Scientist: The target is small ribosomal subunit protein bS6 from Aquifex aeolicus: MRHYKTLRYYETVFAVKPTLSEEEMKKKFEQVKEFIKQKGGEILYEEDWGMRQLAYPIQKFNNARYFLVQFKTENPQLPNELDFQLKIDEDVIRWLNFQIKESEVKKNAQ

The starting antibody Fv, numbered sequentially along each chain, is: VH: QVQLQESGPGLVKPSQTLSLTCSFSGFSLTTKDILVGWIRQPSGKGLEWLAYINYDDEKRYNPSLKSRLTISKDTSKNQVSLKITSVTAADTAVYFCARDDGSAFDYWGQGTLVTVSS VL: DIQMTQSTSSLSASVGDRVTITCRASQRIHIFLAWYQQKPGKAVKLLIYYAKRLYSGVPSRFSGSGSGTDYTLTISSLQQEDFATYFCQQSASLSITFGQGTKLEIK

Structure prediction before any mutation:
Amino acid sequence: MRHYKTLRYYETVFAVKPTLSEEEMKKKFEQVKEFIKQKGGEILYEEDWGMRQLAYPIQKFNNARYFLVQFKTENPQLPNELDFQLKIDEDVIRWLNFQIKESEVKKNAQ
Amino acid sequence: QVQLQESGPGLVKPSQTLSLTCSFSGFSLTTKDILVGWIRQPSGKGLEWLAYINYDDEKRYNPSLKSRLTISKDTSKNQVSLKITSVTAADTAVYFCARDDGSAFDYWGQGTLVTVSS
Amino acid sequence: DIQMTQSTSSLSASVGDRVTITCRASQRIHIFLAWYQQKPGKAVKLLIYYAKRLYSGVPSRFSGSGSGTDYTLTISSLQQEDFATYFCQQSASLSITFGQGTKLEIK
């Protein structure tokens, strides 16, 4: 039996390569948030984790800028569309999408 | 099928150099993002990471032990080696090697016991 | 170094119990946490990575949670084969560290 459309909560963590300027890194984060909104998501919380040294190098990079965003949506395809969008982005070197409970959404900015 | 196996001397005298070899199959240390690490466990105690070496020959060491550790690889033989110099009784432990696929140590060897005793 | 603390060294439980094992980091480690299971005479097994991702082949009764410094491993209905020692591990820095372990024993 197929489920009816429901509200689901997600957390996306992604890393951008360190060769981007500070301005370009922040612009990338805004572009990802805008993509989520355009696909029917509502941004609930965001964090900028800054440049982090990687315990495990990615594409020979030893550091990356990490961002977190939490959102809700009734669009069941948004996580898959976001995954594909991050996969094809040459500046995104790692990404993770988690479905979360509403109680796991963080409150108050940063 | 991914498998790793440790080999070592069993017994080492204090002040000597402990040499360990990890032999593995089912993957190559030339595969992107793959690394092999060494972890040890003294009897009745927790796990202590020692070192790793990755596909690109980058090496990382536990800072508290770095001056005594040397890790190397032989990709043609599917082997990773660890040397620990100037051993003491504190180096008595089970020694594991493990593969990491870029996220976590997903395959471990069975471990080999090394005892440091006069 | 980021220190990982498992404050409970030993925990007794019965088959069917819900079990929670905790791990605390000395600094924020975000999602960079893994959980391992160790049994005598057996290879160590990865259970959870990135704090809450279930590793392939691990039963769904295992789950992970946490996102800052406090993390938990939960076994929703304990089975006979789950009696083991459980370790957390951080990978948020260049120096990988493990918790001291929590031994889960049959009551």
């Amino acid at each position: 039996m197929r489920h009816y459309k429901t509200l689901r909560y997600y957390e996306t963590v992604f890393a951008v390569k360190p060769t981007l300027s500070e301005e370009e890194m922040k612009k990338k984060f805004e572009q990802v948030k805008e993509f989520i909104k355009q696909k029917g998501g509502e941004i609930l919380y965001e964090e900028d984790w800054g440049m982090r040294q990687l315990a495990y190098p990615i594409q020979k990079f030893n550091n990356a800028r990490y961002f977190l965003v939490q959102f809700k949506t009734e669009n069941p395809q948004l996580p898959n569309e976001l995954d594909f969008q991050l996969k094809i982005d040459e500046d995104v070197i790692r990404w993770l999408n988690f479905q979360i409970k509403e109680s796991e959404v963080k409150k108050n900015a940063q | 099928q991914v498998q790793l196996q440790e080999s070592g001397p069993g017994l080492v005298k204090p002040s000597q150099t402990l040499s360990l070899t990890c032999s593995f199959s089912g993957f190559s240390l030339t595969t992107k993002d793959i690394l092999v690490g060494w972890i040890r466990q003294p009897s009745g105690k927790g796990l202590e990471w020692l070192a790793y070496i990755n596909y690109d020959d980058e090496k990382r060491y536990n800072p508290s032990l770095k001056s005594r550790l040397t890790i190397s690889k032989d990709t043609s033989k599917n082997q990773v080696s660890l040397k620990i110099t100037s051993v003491t009784a504190a180096d008595t432990a089970v020694y594991f090697c493990a593969r990491d696929d870029g996220s976590a140590f997903d395959y471990w060897g069975q471990g080999t016991l090394v005892t440091v005793s006069s | 170094d980021i220190q990982m603390t498992q404050s409970t060294s030993s925990l007794s439980a019965s088959v069917g119990d819900r079990v929670t094992i905790t791990c605390r980091a000395s600094q924020r480690i975000h999602i960079f946490l893994a959980w391992y299971q160790q049994k005598p005479g057996k290879a160590v097994k990865l259970l959870i990575y990135y704090a809450k991702r279930l590793y392939s082949g691990v039963p769904s009764r295992f789950s992970g949670s946490g996102s800052g410094t406090d993390y938990t491993l939960t076994i929703s209905s304990l089975q006979q084969e789950d009696f083991a020692t459980y370790f957390c591990q951080q990978s948020a820095s260049l120096s990988i560290t493990f918790g001291q372990g929590t031994k889960l024993e049959i009551k």

Colleague: All structures and binding effects here are computed predictions, not measurements.

Scientist: Is the variant with light-chain Ser91→His and Leu94→Thr a stronger or weaker binder than the start?

Colleague: Stronger, as predicted, and it becomes the reference. His91 only grazes target Ala55 and Tyr56, whereas serine rests against Tyr56, and Thr94 keeps leucine's contact with target Gln53. Nearby light-chain residues gain hydrogen bonds to target Trp49, Arg52 and Ala55, which may explain the pair's benefit.

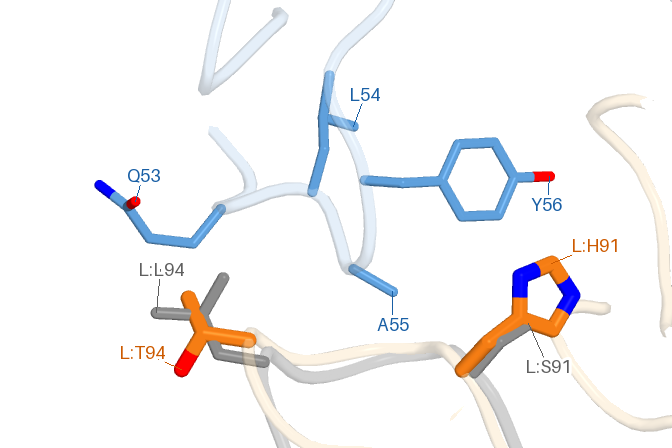
Light-chain Ser91→His and Leu94→Thr, with old side chains gray, new ones orange, and target Gln53, Ala55 and Tyr56 blue. Each close-up shows one of several predicted models, with close polar atoms joined by dashes; the text goes by what most predictions agree on, which may be fewer bonds.

Scientist: Consider heavy-chain Lys32→Leu. Does it raise, lower, or preserve binding?

Colleague: Preserves it in the model, so the reference stays. Lysine brushes target Gln59, while leucine has no lasting contact. Elsewhere, a salt bridge forms with target Glu104 and one with target Lys60 disappears, perhaps cancelling out.

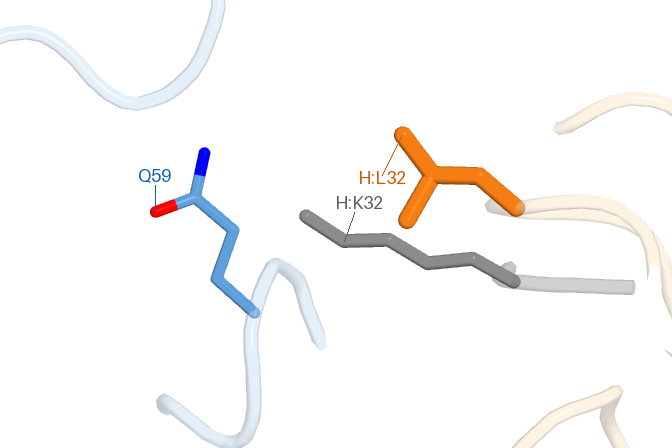
Heavy-chain Lys32→Leu with target Gln59.

Scientist: What are heavy-chain Glu58→Asp and light-chain His30→Gly likely to do to binding?

Colleague: A large drop is predicted, with no reliable pose. In the reference, Glu58 lies against target Pro57, and His30 hydrogen-bonds to target Trp49 and Arg52. Shortening one side chain and removing the other plausibly takes away that support.

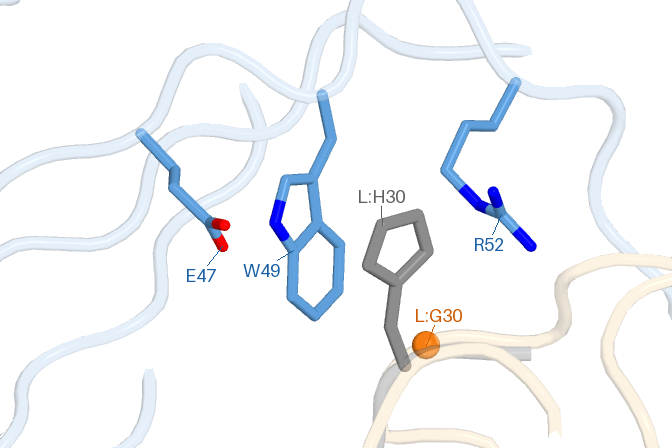
Light-chain His30→Gly with target Glu47, Trp49 and Arg52.

Scientist: Is the heavy-chain Lys32→Glu variant stronger or weaker than the reference?

Colleague: Slightly stronger by prediction, and it is carried forward. Both side chains merely skim target Gln59. Light-chain Arg53 gains a hydrogen bond to the target's Asn97 backbone, while light-chain Ser93 loses one to target Ala55. These contacts don't clearly explain the gain.

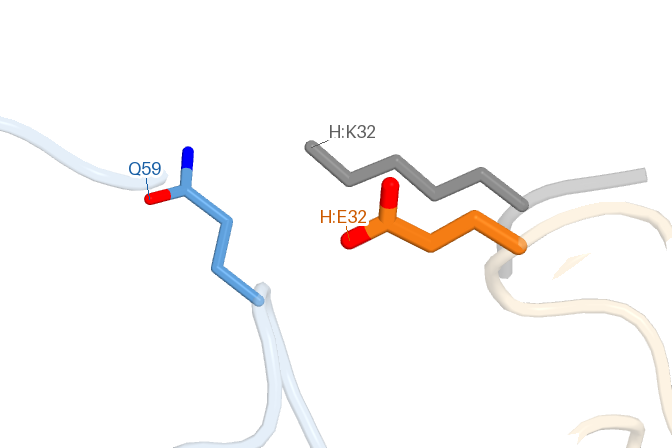
Heavy-chain Lys32→Glu with target Gln59.

Scientist: Consider light-chain His30→Glu and His91→Ser. Does this step raise, lower, or preserve binding?

Colleague: Lowers it in the model. Glu30 still touches target Trp49 but loses histidine's hydrogen bonds and sits near target Glu47, where like charges probably repel. Ser91 also gives up histidine's packing against target Tyr56. The reference keeps both histidines.

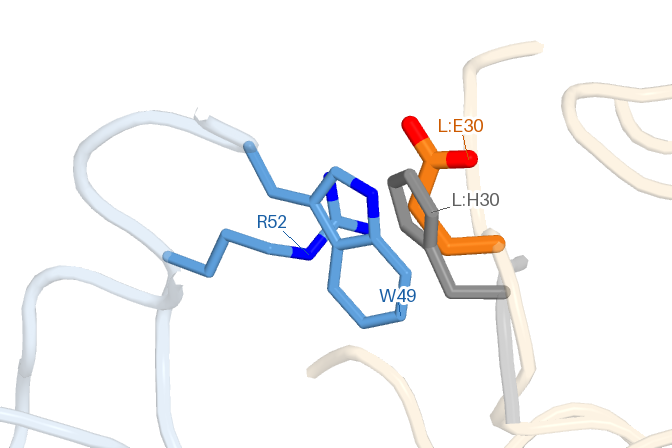
Light-chain His30→Glu with target Trp49 and Arg52.

Scientist: What are light-chain Ile31→Met and Ala92→Asp likely to do?

Colleague: They are expected to diminish binding sharply. Ile31 sits against target Val13 and Trp49, and the backbone of Ala92 hydrogen-bonds to target Arg52. The variant has no dependable structure, so the cause remains unclear.

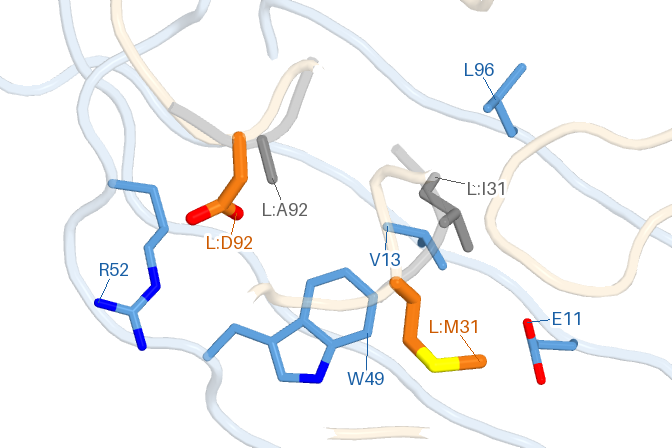
Light-chain Ile31→Met and Ala92→Asp with target Val13, Trp49 and Arg52.

Scientist: Do heavy-chain Asp100→Tyr and light-chain Ile31→Lys make a stronger or weaker binder?

Colleague: Weaker, by prediction. Tyr100 keeps aspartate's packing with target Tyr56 but not its hydrogen bond. Lys31 trades nonpolar contact with target Val13 and Trp49 for a salt bridge to target Glu11, which apparently cannot cover the combined losses.

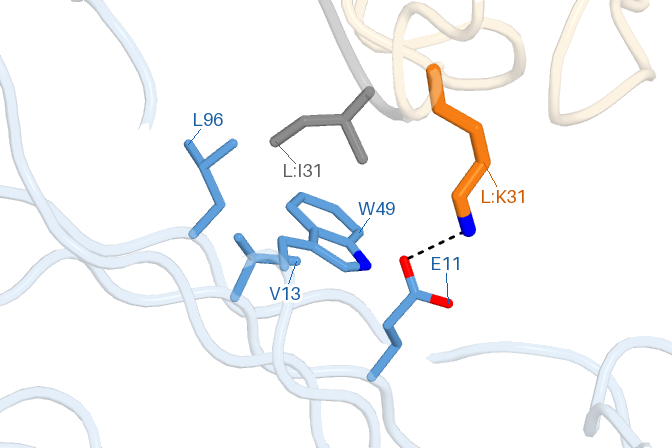
Light-chain Ile31→Lys with target Glu11, Val13 and Trp49.

Scientist: Take heavy-chain Glu32→Lys with Leu35→Tyr. Is binding raised, lowered, or preserved?

Colleague: Preserved, as computed, leaving the reference unchanged. Position 32 still just grazes target Gln59. Tyr35 retains leucine's contact with target Tyr56 and reaches target Pro57, hydrogen-bonding to its backbone. Losses elsewhere, including heavy-chain Asp33's salt bridge to target Arg94, may offset that.

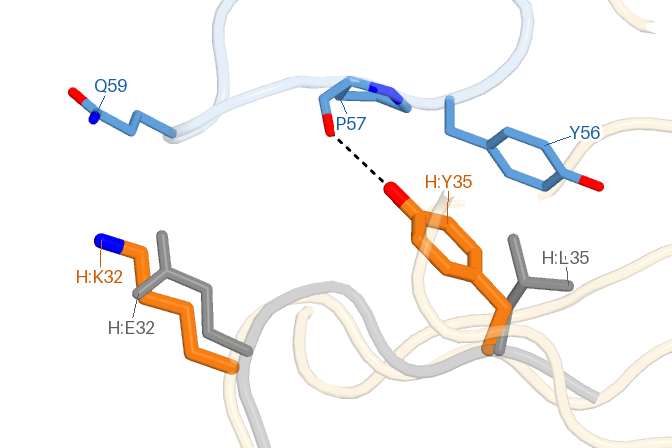
Heavy-chain Glu32→Lys and Leu35→Tyr with target Tyr56, Pro57 and Gln59.

Scientist: What's the likely effect of heavy-chain Leu35→Ile with light-chain Ile31→Tyr?

Colleague: Much weaker predicted binding. Ile35 meets target Tyr56 as leucine does, but Tyr31 leaves target Val13 and Trp49 for target Glu11 and Leu68. Despite hydrogen-bonding to Glu11, the bulky ring may shift the interface, since light-chain His30 and heavy-chain Asp100 lose hydrogen bonds.

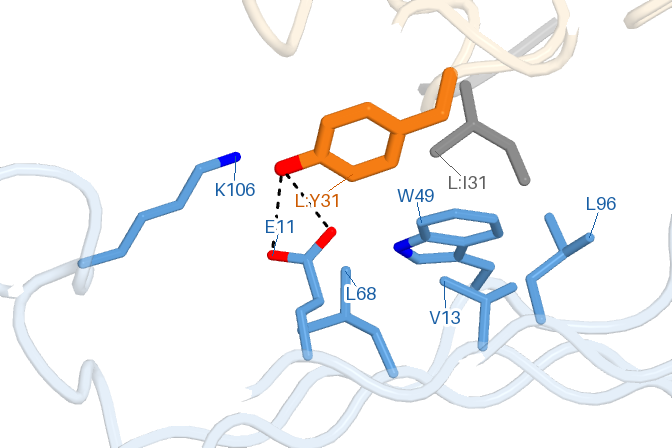
Light-chain Ile31→Tyr with target Glu11, Val13, Trp49 and Leu68.

Scientist: Is the variant with light-chain Ile31→Phe and Thr94→Leu stronger or weaker?

Colleague: Far weaker in the model, without a trustworthy pose. Leu94 already contacts target Gln53 in the starting design, as threonine does now, so suspicion falls on phenylalanine. It may not fit isoleucine's place against target Val13 and Trp49, though this step doesn't isolate it.

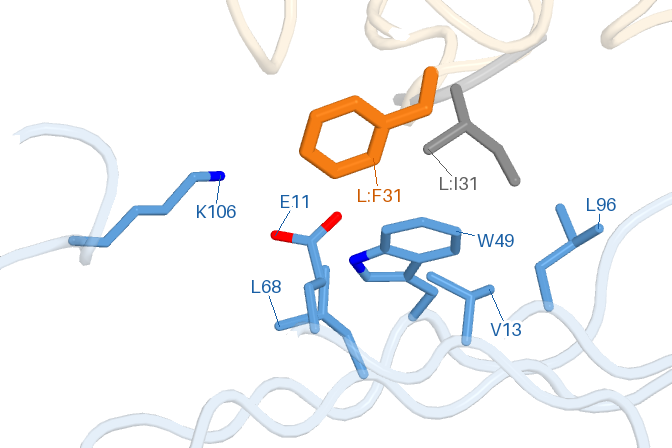
Light-chain Ile31→Phe with target Val13, Trp49 and Leu68.

Scientist: Consider light-chain His30→Phe and His91→Ser. Do they raise, lower, or preserve binding?

Colleague: They raise predicted binding, giving a new reference. Phe30 lies against target Trp49 and Arg52 without histidine's hydrogen bonds, and Ser91 maintains contact with target Tyr56. This differs from the earlier Glu30 and Ser91 variant only at position 30, so phenylalanine outperforms glutamate there. Its ring probably suits the flat faces of tryptophan and arginine.

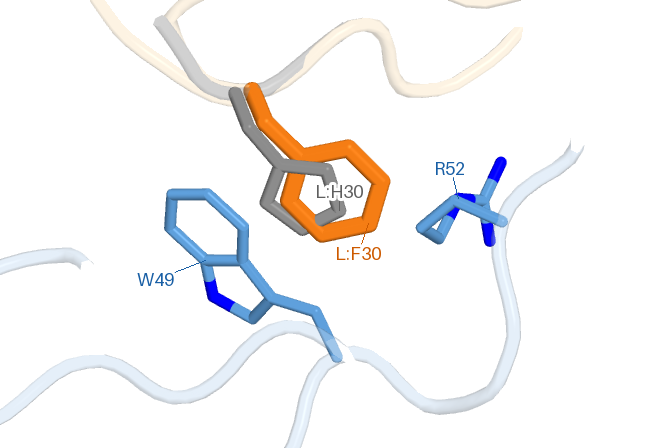
Light-chain His30→Phe with target Trp49 and Arg52.

Scientist: What are light-chain Phe30→Glu and Thr94→Tyr likely to do to binding?

Colleague: Diminish it, according to the prediction. Tyr94 keeps threonine's contact with target Gln53. Glu30 still meets target Trp49 but loses the ring's packing with target Arg52 and approaches target Glu47, again suggesting repulsion.

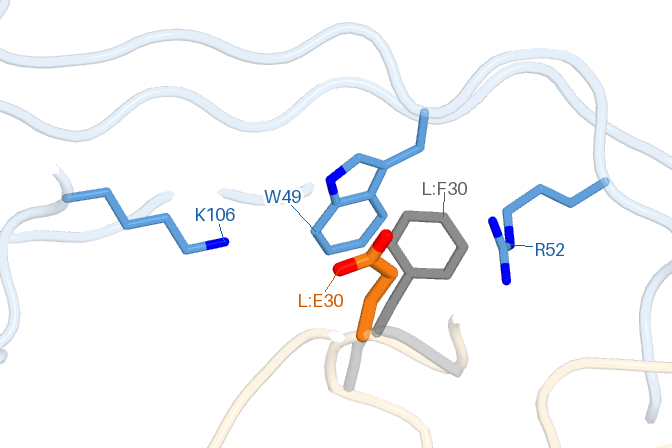
Light-chain Phe30→Glu with target Trp49, Arg52 and Lys106.

Scientist: Is the heavy-chain Tyr52→Ile variant stronger or weaker than the reference?

Colleague: Neither, it is predicted to be about on par, and tyrosine stays. Tyr52 touches target Ala55 and hydrogen-bonds to its backbone, while isoleucine makes no stable contact. Rearrangement may compensate: heavy-chain Arg60 and Gly102 engage target Tyr56 as heavy-chain Asp100 lets go.

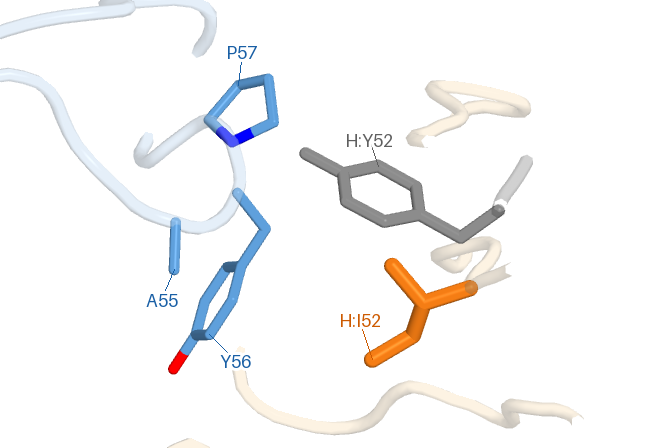
Heavy-chain Tyr52→Ile with target Ala55, Tyr56 and Pro57.

Scientist: Take heavy-chain Tyr55→Thr and light-chain Ser91→Trp. Does binding rise, fall, or hold?

Colleague: It falls in the model. Thr55 loses tyrosine's faint contact with target Gln59 and Lys60. Trp91 rests against target Ala55 instead of Tyr56, and heavy-chain Asp100 loses its hydrogen bond to that tyrosine. Tryptophan may be too large for serine's place.

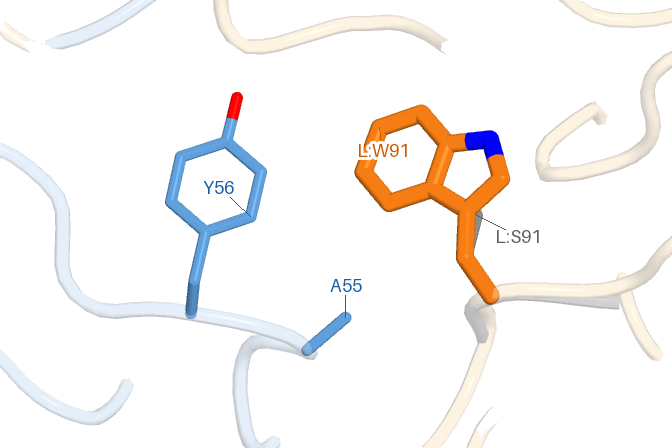
Light-chain Ser91→Trp with target Ala55 and Tyr56.

Scientist: What's the likely effect of light-chain Phe32→Tyr and Arg53→Met?

Colleague: A steep loss of predicted binding, with no credible pose. Phe32 nestles against target Trp49 and Tyr66, while Arg53 lies on target Phe98 and hydrogen-bonds to the target's Asn97 backbone. Burying a hydroxyl or losing that bond could each be responsible.

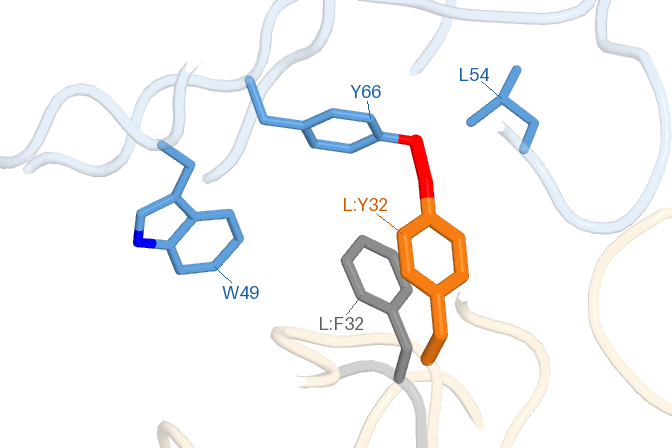
Light-chain Phe32→Tyr with target Trp49, Leu54 and Tyr66.

Scientist: Do heavy-chain Asp100→Asn and light-chain Ile96→Leu make a stronger or weaker binder?

Colleague: Far stronger by prediction, and this becomes the reference. Both positions still press against target Tyr56, although Asn100 lacks aspartate's hydrogen bond. Heavy-chain Phe105 joins them, and heavy-chain Tyr52 shifts its packing from target Ala55 to Pro57. A snugger, uncharged pocket may suit the target's ring, but neither change can be credited alone.

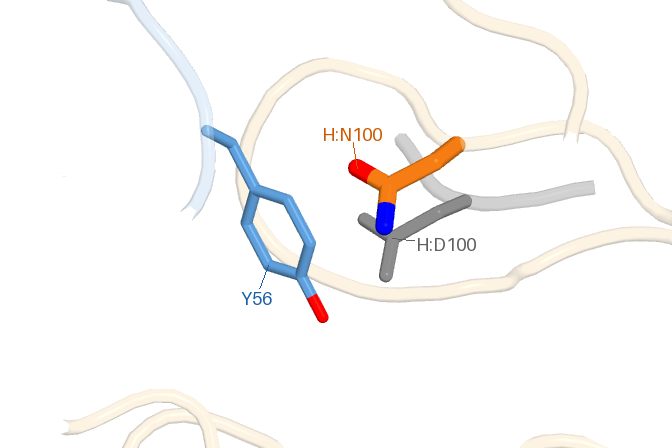
Heavy-chain Asp100→Asn with target Tyr56.

Scientist: Which design is best overall?

Colleague: This reference, predicted to bind far better than the start, with a confidently modelled interface. It carries heavy-chain Lys32→Glu and Asp100→Asn, plus light-chain His30→Phe, Leu94→Thr and Ile96→Leu: VH: QVQLQESGPGLVKPSQTLSLTCSFSGFSLTTEDILVGWIRQPSGKGLEWLAYINYDDEKRYNPSLKSRLTISKDTSKNQVSLKITSVTAADTAVYFCARNDGSAFDYWGQGTLVTVSS VL: DIQMTQSTSSLSASVGDRVTITCRASQRIFIFLAWYQQKPGKAVKLLIYYAKRLYSGVPSRFSGSGSGTDYTLTISSLQQEDFATYFCQQSASTSLTFGQGTKLEIK

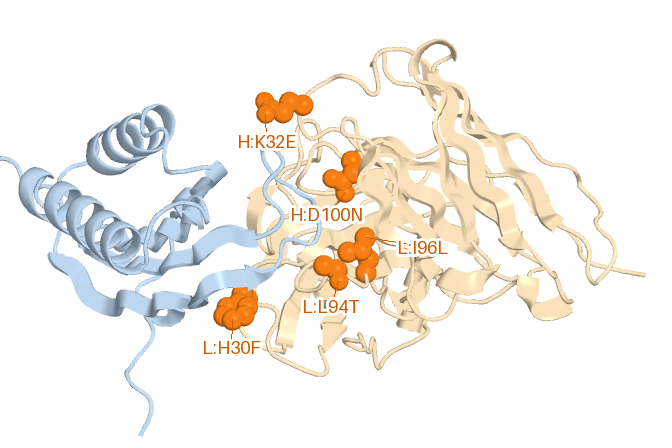
The final complex, with the target pale blue, the binder pale orange and side chains that differ from the start as orange spheres.

Scientist: What does this target want from a binder?

Colleague: The predictions favor close packing around two of its aromatic residues. Target Tyr56 is best served by an uncharged pocket of heavy-chain Leu35, Asn100 and Phe105 with light-chain Ser91 and Leu96, while light-chain Gln89 supplies a hydrogen bond. Target Trp49 favors phenylalanines at light-chain 30 and 32, with a compact, branched isoleucine between them. Polar contacts surround these patches, including heavy-chain Asp56 with target Lys60, light-chain Tyr50 with target Arg94, and light-chain Arg53 with target Asn97. Heavy-chain 32 and 52 are more tolerant, with a slight preference for glutamate at 32.

The predictions disfavor glutamate at light-chain 30, near target Glu47, along with glycine there, longer or aromatic side chains at light-chain 31, tryptophan at light-chain 91, and light-chain Tyr32 paired with Met53. All these warnings come from paired changes, so the recurring ones, against light-chain Glu30 and against replacing light-chain Ile31, are the best supported.